Researcher: The binder covers a surface of the putative N-acetyltransferase YsnE, from Bacteroidota, made up of an aromatic-rich helix, a largely charged strand and the loops nearby.

Target sequence: MIQLIRTDSGNKDFIELVKHLDADLAEKDGDDHAFYNQFNKIDKIKFVVVAYESGKPLGCGAIKEFDPVTMEVKRMFVHHENRGKGIASKILSELENWAKELSFSKCVLETGKRQKEAIELYKKNNYQLISNYGQYIGVENSLCFEKELK

Starting minibinder: SERLRAALAESIADFEESIRELRQLRERYRRLSGGGGAYAHHIRFIENFIAWYQEQHERYSRALRELLAAEAQ

Predicted starting complex, target first:
């Protein structure tokens, strides 16, 4: 049975999962890894979900306020051996429910054009492609999505 | 309403801290660049985030002022 736990970016299991996410990104970024690590320490996150099975962390995701009515979904990661089991969709649904409980009405997110599994995940969960926002404006490799909650 | 006021104030303080730390990171990369363009995209990325946090800070500060004004009536 998969258990979803609401926590924050200080959770040790979340920190370890993010190291795996950062390692996947570093395959392409190489020398930029130290930069993004420093940046990520500054960008603290209060709303984190970690998925567990029998005490073992399987994956995570987070939301961070984008504007007064919108949460940005960040740090979505599921270990490769646990993909294809609906874990990412369960994490995403819990984050969306949390955003609604906090009186937010929309979620937004960014993912890379080559992240086919992530793109399919968000499309399956009723996210729609939009123009790039924030720091992604003018970033050719980024796709941005949104979803109205409710 | 006390919970909302506290949450807004906490977020504003968090935005201020993040902006301060990003400005420090920007200055570090400016020094590494030595006046050239070696780290231009890193500096641009930081500047985009500073601007985004400044916008959030303004939005939350306005919301807090409006809440306090409403409570004073």

How do the two fit together?

Modeller: The binder's first helix runs from the target's Phe35, Gln38 and Phe39 to the loop carrying Ile42, Lys44 and Lys46. Its second helix meets the same phenylalanines and reaches the target strand from Lys64 to Asp67. All structures and outcomes here come from comparing computed predictions, and none is measured.

Researcher: Each round makes one swap in the parent, the best design so far. What happens with leucine 25 to threonine, in the first helix?

Modeller: Leu25 rests against the target's Gln38 and Ile42. Predicted binding is about the same, so the parent stays. Thr25 touches the target's Phe39 instead, and the binder gains some packing elsewhere while its His42 loses a hydrogen bond to the target's Asp32. These changes may cancel out.

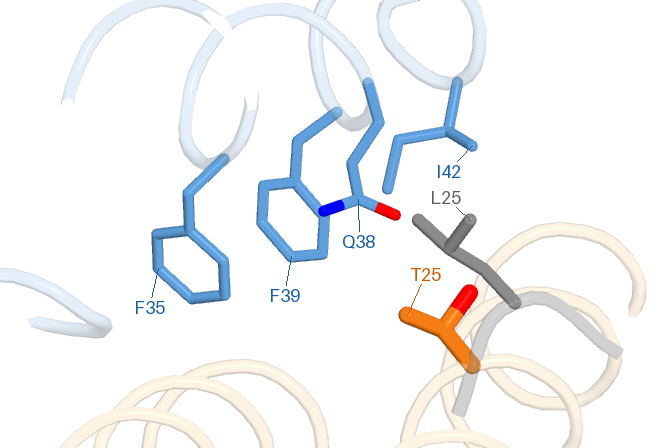
Leucine 25 to threonine, with the old side chain gray, the new one orange, and target residues Phe35, Gln38, Phe39 and Ile42 blue. Throughout, dashed lines are the polar contacts of just the one model drawn; the text counts only contacts that most of the models share.

Researcher: And isoleucine 46 to tyrosine, in the second helix?

Modeller: Ile46 sits against the target's Phe35. The swap is a predicted loss. The binder cannot be placed with confidence, so the new contacts are unknown, though a tyrosine ring may be too large for the space.

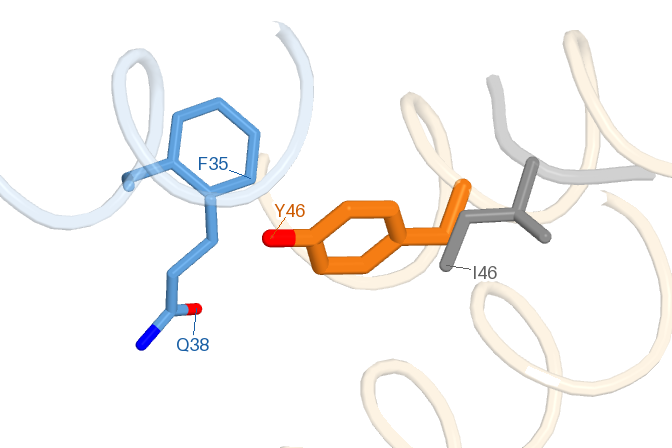
Isoleucine 46 to tyrosine, beside the target's Phe35 and Gln38.

Researcher: What about arginine 59 to glutamine, further along that helix?

Modeller: Arg59 only grazes the target's Asp67. Predicted affinity is essentially unchanged, and the parent is kept. Gln59 makes the same glancing contact, which suggests that little depends on this charge.

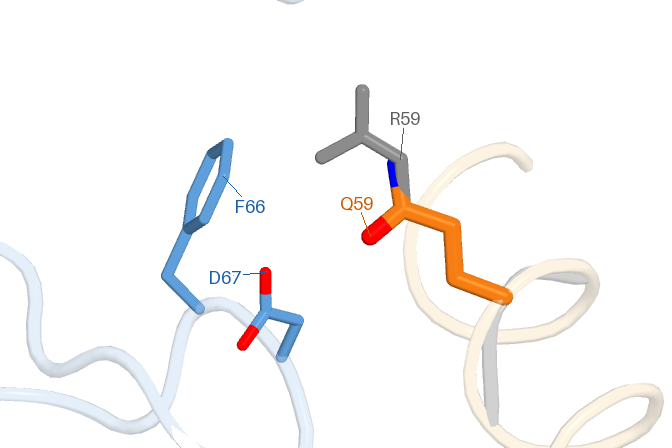
Arginine 59 to glutamine near the target's Phe66 and Asp67, with the old binder overlaid on the new pose.

Researcher: How does leucine 25 to histidine fare?

Modeller: The leucine again starts against the target's Gln38 and Ile42. Predicted binding is stronger, and this becomes the parent. His25 lies against the target's Phe39, but so does threonine, so that contact alone is no explanation. The gain may come from the first helix settling onto the loop: binder Ser18 gains a hydrogen bond to the backbone of target Ile42, and binder Glu21 a salt bridge to target Lys44.

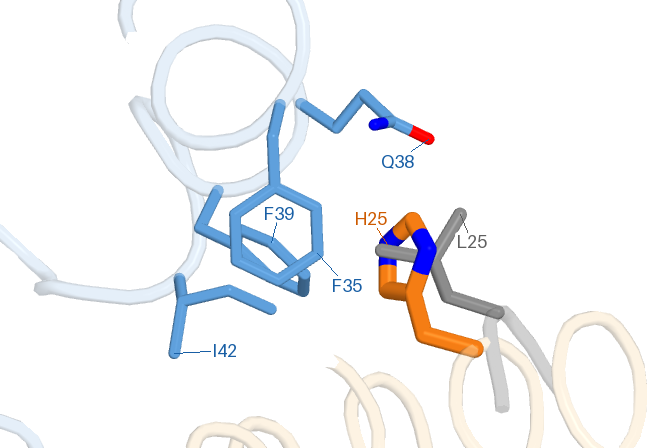
Leucine 25 to histidine, among the target's Phe35, Gln38, Phe39 and Ile42.

Researcher: With His25 in place, what does tryptophan 52 to histidine do?

Modeller: Trp52, in the second helix, touches the target's Phe66 and Gly134. The result is a large predicted gain, and His52 is carried forward. It still packs against Phe66 and adds a hydrogen bond to that residue's backbone, while the binder's Gln56 also comes to rest on Phe66. The smaller, polar ring probably lets the helix fit the strand more closely.

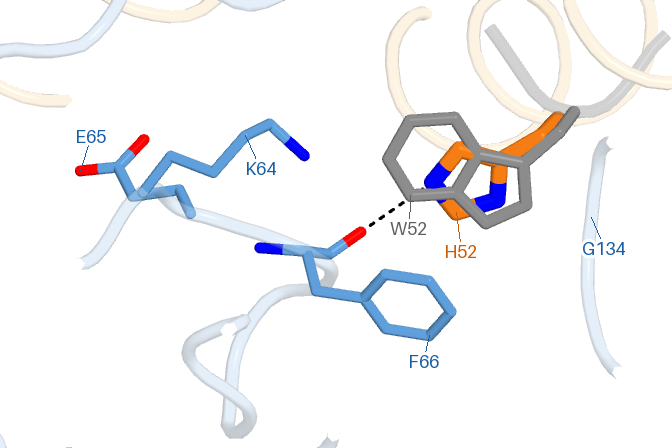
Tryptophan 52 to histidine, with the target's Lys64, Glu65, Phe66 and Gly134.

Researcher: And tyrosine 60 to tryptophan, two turns along?

Modeller: Tyr60 lies across the target's Glu65, Asp67 and Pro68 and hydrogen-bonds to the Asp67 backbone. Predicted affinity is lower. Trp60 covers the same residues without the hydrogen bond, so the tyrosine hydroxyl seems more useful here than a bigger ring.

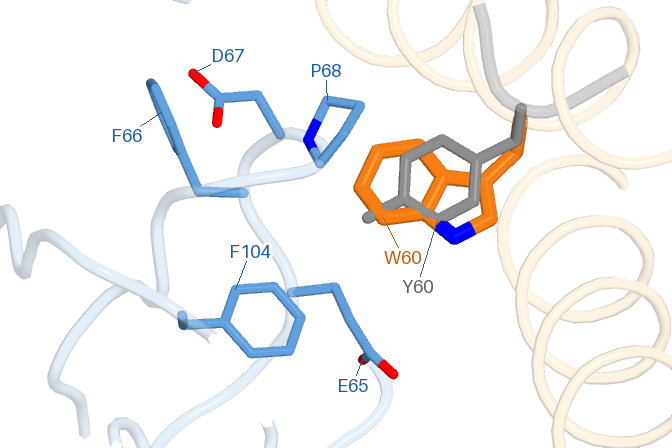
Tyrosine 60 to tryptophan, with the target's Glu65, Phe66, Asp67 and Pro68.

Researcher: What comes of serine 11 to leucine, in the first helix?

Modeller: Ser11 hydrogen-bonds to the target's Glu65. The swap is predicted to destabilize the complex. Leu11 touches Glu65 but cannot bond to it, and binder His52 loses its bond to the target's Phe66 backbone. Giving a carboxylate a greasy neighbour in place of a polar partner is a likely cost.

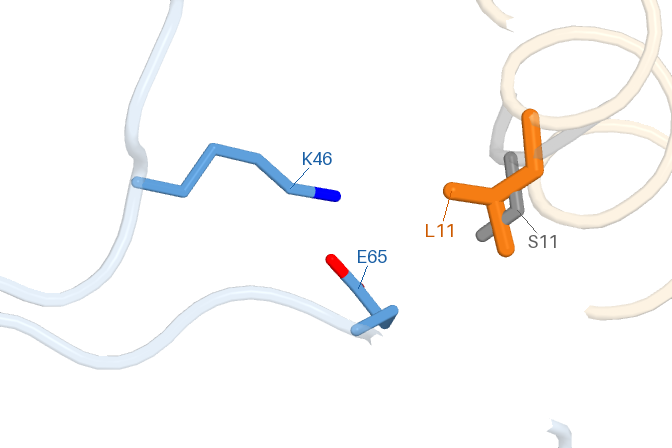
Serine 11 to leucine, near the target's Lys46 and Glu65.

Researcher: How about serine 18 to tyrosine?

Modeller: Ser18 links the first helix to the backbone of the target's Ile42 through a hydrogen bond. Predicted binding is weaker. Tyr18 spreads over the target's Ile42, Asp43 and Lys44 and bonds to the Lys44 backbone instead. Binder Asp14 gains a salt bridge to Lys44, but Glu21 loses its own and Glu17 loses its packing there. The ring appears to disturb how its neighbours meet the loop.

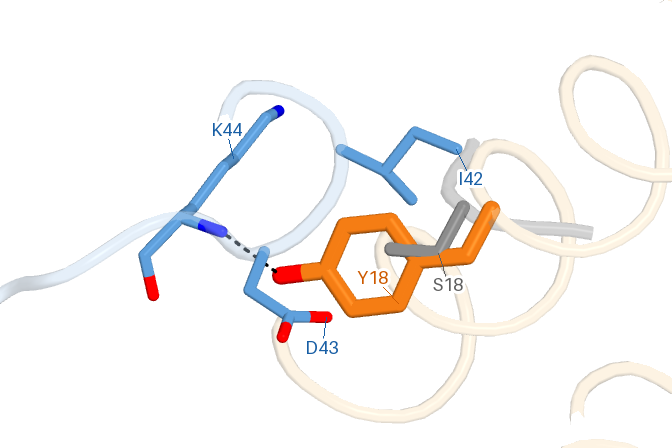
Serine 18 to tyrosine, beside the target's Ile42, Asp43 and Lys44.

Researcher: What does histidine 52 to tyrosine give?

Modeller: His52 rests on the target's Phe66 and bonds to its backbone. This round brings a large predicted loss. Tyr52 keeps both contacts and adds a hydrogen bond to the target's Lys64, while binder Gln56 stops packing against Phe66 and binder Phe45 leaves the target's Tyr136. The longer side chain may shift the helix, but the contacts hardly explain so large a drop.

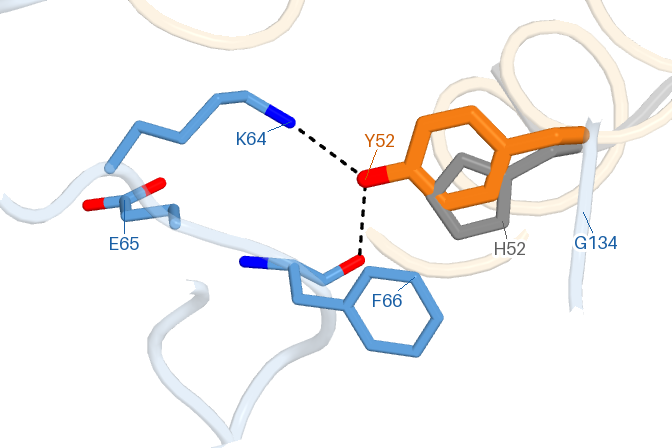
Histidine 52 to tyrosine, with the target's Lys64, Glu65, Phe66 and Gly134.

Researcher: And phenylalanine 49 to arginine, one turn earlier?

Modeller: Phe49 contacts the target's Ile42 and Gln135. Predicted affinity is far lower. No reliable arrangement of the complex emerges, so I can only infer that a flexible, positively charged side chain is a poor substitute for a ring in the middle of the interface.

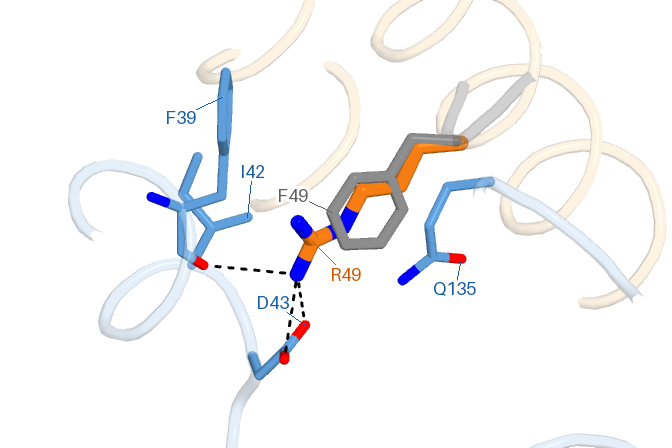
Phenylalanine 49 to arginine, among the target's Phe39, Ile42, Asp43 and Gln135.

Researcher: What about serine 18 to tryptophan?

Modeller: The parent's serine still bonds to the backbone of target Ile42. Predicted binding is much weaker. Trp18 reaches over to the target's Lys64, and the binder's Asp14, Glu17 and Glu21 all lose contacts with target Lys44. Together with the tyrosine result, this suggests that bulk at position 18 keeps the helix from seating on the loop.

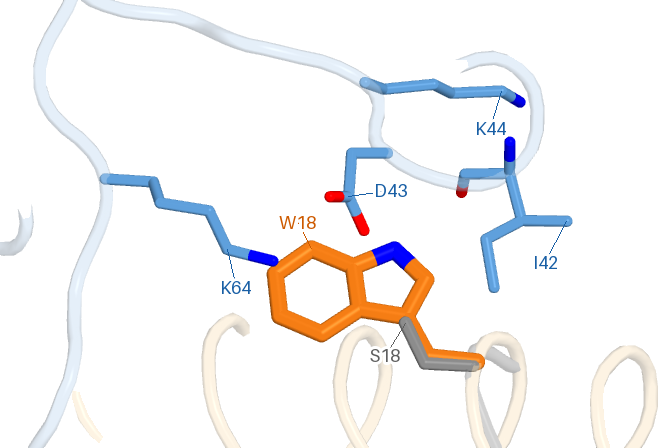
Serine 18 to tryptophan, with the target's Ile42, Asp43, Lys44 and Lys64.

Researcher: And phenylalanine 49 to tyrosine?

Modeller: Phe49 again starts against the target's Ile42 and Gln135. The swap is predicted to stabilize the complex, so Tyr49 joins His25 and His52 in the parent. It keeps both contacts, adds packing with the target's Phe39 and Asp43, and hydrogen-bonds to Asp43. Unlike arginine, it preserves the ring, and its hydroxyl probably helps by giving that acid a partner.

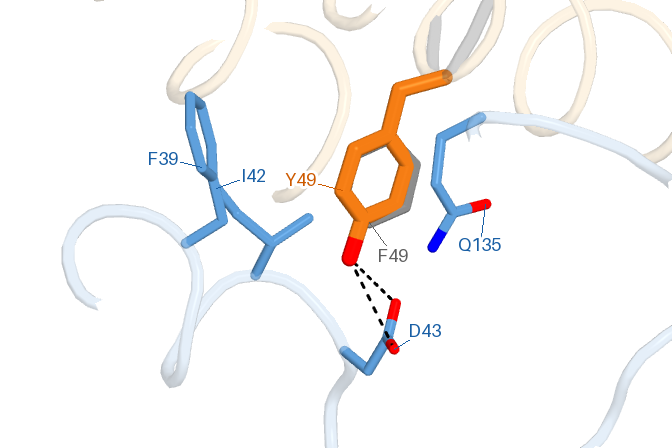
Phenylalanine 49 to tyrosine, among the target's Phe39, Ile42, Asp43 and Gln135.

Researcher: What happens with aspartate 14 to lysine, in the first helix?

Modeller: Asp14 touches the target's Lys44 and forms a salt bridge with its Lys46. There is a large predicted loss, and the binder's placement is too uncertain to read contacts from. Reversing the charge presumably replaces attraction with repulsion from both lysines.

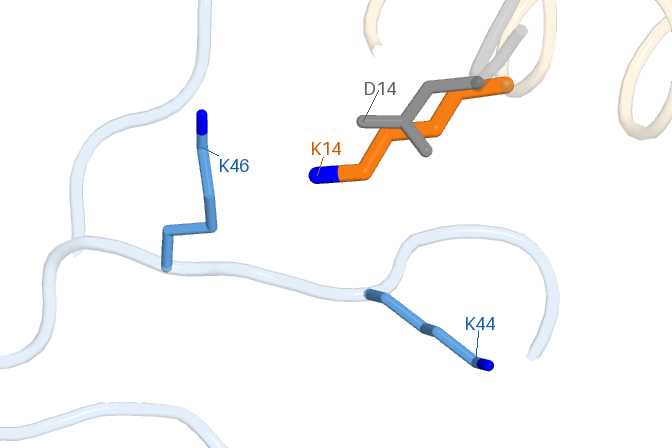
Aspartate 14 to lysine, near the target's Lys44 and Lys46.

Researcher: How does phenylalanine 45 to isoleucine fare?

Modeller: Phe45, in the second helix, nestles among the target's Phe35, Tyr36, Phe39 and Gln135. The swap is predicted to destabilize the complex greatly. Ile45 keeps both phenylalanines and reaches the target's Val139, but gives up Tyr36 and Gln135. Among other shifts, binder Glu10 loses its salt bridge to target Lys46. A smaller, branched side chain probably cannot fill this aromatic cluster as a flat ring does.

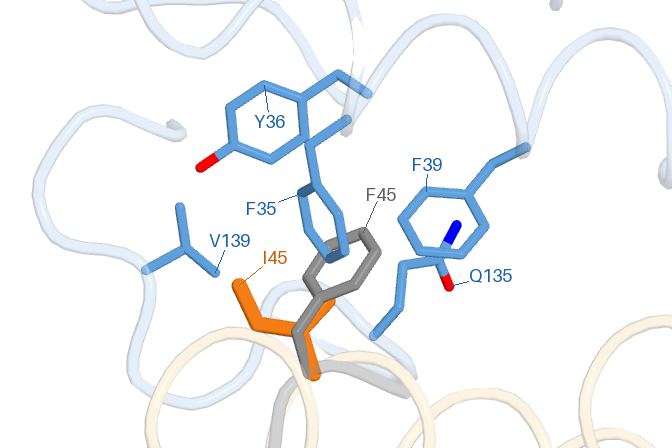
Phenylalanine 45 to isoleucine, with the target's Phe35, Tyr36, Phe39, Gln135 and Val139.

Researcher: What does histidine 52 to tyrosine do now that the parent has Tyr49?

Modeller: His52 has the same packing and backbone bond with the target's Phe66. This time predicted affinity is about level, and histidine stays. Tyr52 again keeps those contacts and bonds to the target's Lys64, but nothing is lost elsewhere. The two parents differ only at position 49, so Tyr49 may steady the helix enough to accommodate the larger ring.

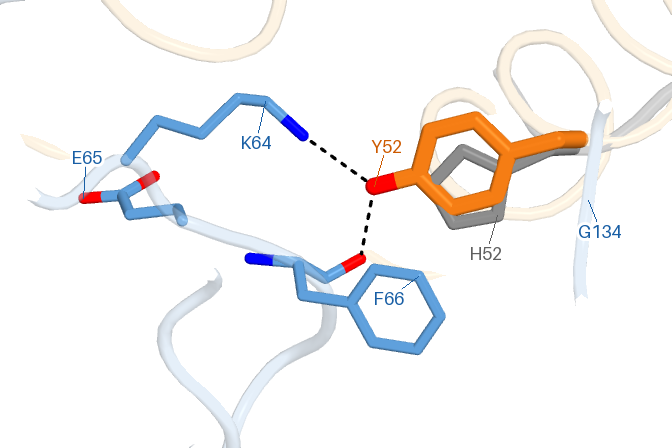
Histidine 52 to tyrosine, beside the target's Lys64, Glu65, Phe66 and Gly134.

Researcher: And glutamate 21 to phenylalanine, in the first helix?

Modeller: Glu21 leans on the target's Ile42 and forms a salt bridge with its Lys44. Predicted binding is far weaker. Phe21 touches the target's Phe39, Lys41 and Ile42, but the bridge is gone, as is the bond from binder Ser18 to the Ile42 backbone. Binder Glu17 pairs with Lys44 instead, yet the new contacts apparently cannot replace the original polar ones.

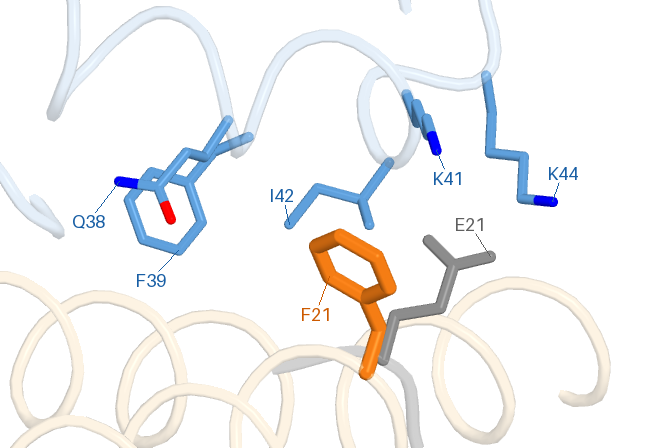
Glutamate 21 to phenylalanine, with the target's Phe39, Lys41, Ile42 and Lys44.

Researcher: What about isoleucine 46 to tyrosine in this parent?

Modeller: Here Ile46 rests on the target's Phe39. The predicted loss is large. As before, there is no trustworthy pose to inspect, but losses in two different parents suggest that tyrosine crowds the target's helix.

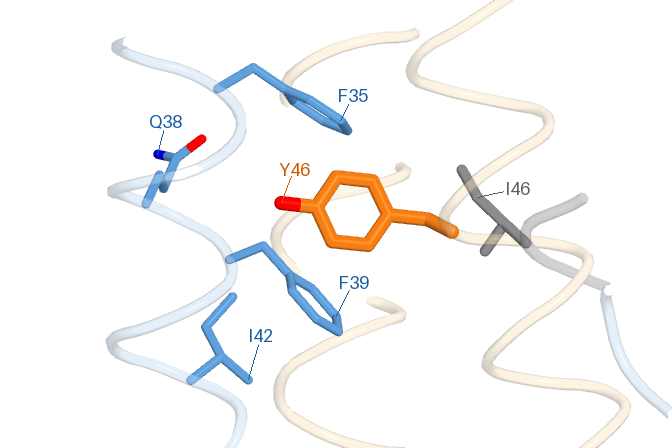
Isoleucine 46 to tyrosine, near the target's Phe35, Gln38, Phe39 and Ile42.

Researcher: Which design comes out best overall?

Modeller: The one combining leucine 25 to histidine, tryptophan 52 to histidine and phenylalanine 49 to tyrosine. Its predicted binding is much stronger than the starting design's, and its interface is modelled with confidence.

Final sequence: SERLRAALAESIADFEESIRELRQHRERYRRLSGGGGAYAHHIRFIENYIAHYQEQHERYSRALRELLAAEAQ

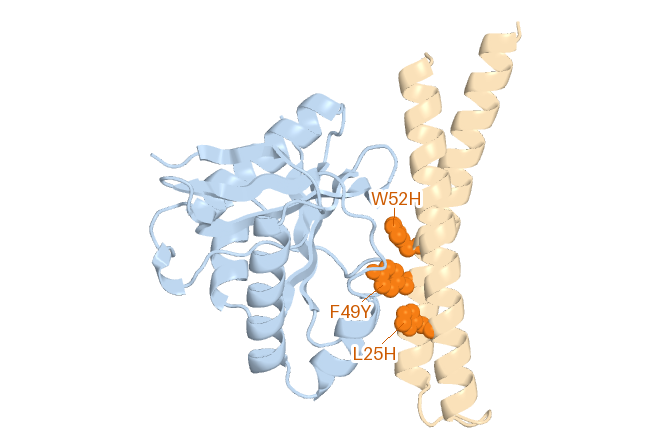
The whole final complex, with the target pale blue, the binder pale orange, and the side chains that differ from the start as orange spheres.

Researcher: So what does this target want from a binder?

Modeller: Along the target's lysine-bearing loop, the predictions favor an acidic first helix, with Glu10, Asp14, Glu17 and Glu21, and a small Ser18 that can bond to the loop's backbone. Against the target's aromatic helix, they favor the binder's Phe45, a compact Ile46 and His25, with Tyr49 supplying both a ring and a hydrogen bond to target Asp43. Along the strand, they favor hydrogen bonds from binder Ser11, His52 and Tyr60. Tyrosine matches histidine at 52 only in the parent with Tyr49, while position 59 tolerates glutamine.

They argue against positive charge at binder positions 14 and 49, bulky rings at 18, 21 and 46, tryptophan at 52 and 60, leucine at 11 and isoleucine at 45. On this surface, a side chain that fits and keeps its polar partners is generally predicted to do better than a larger one that touches more.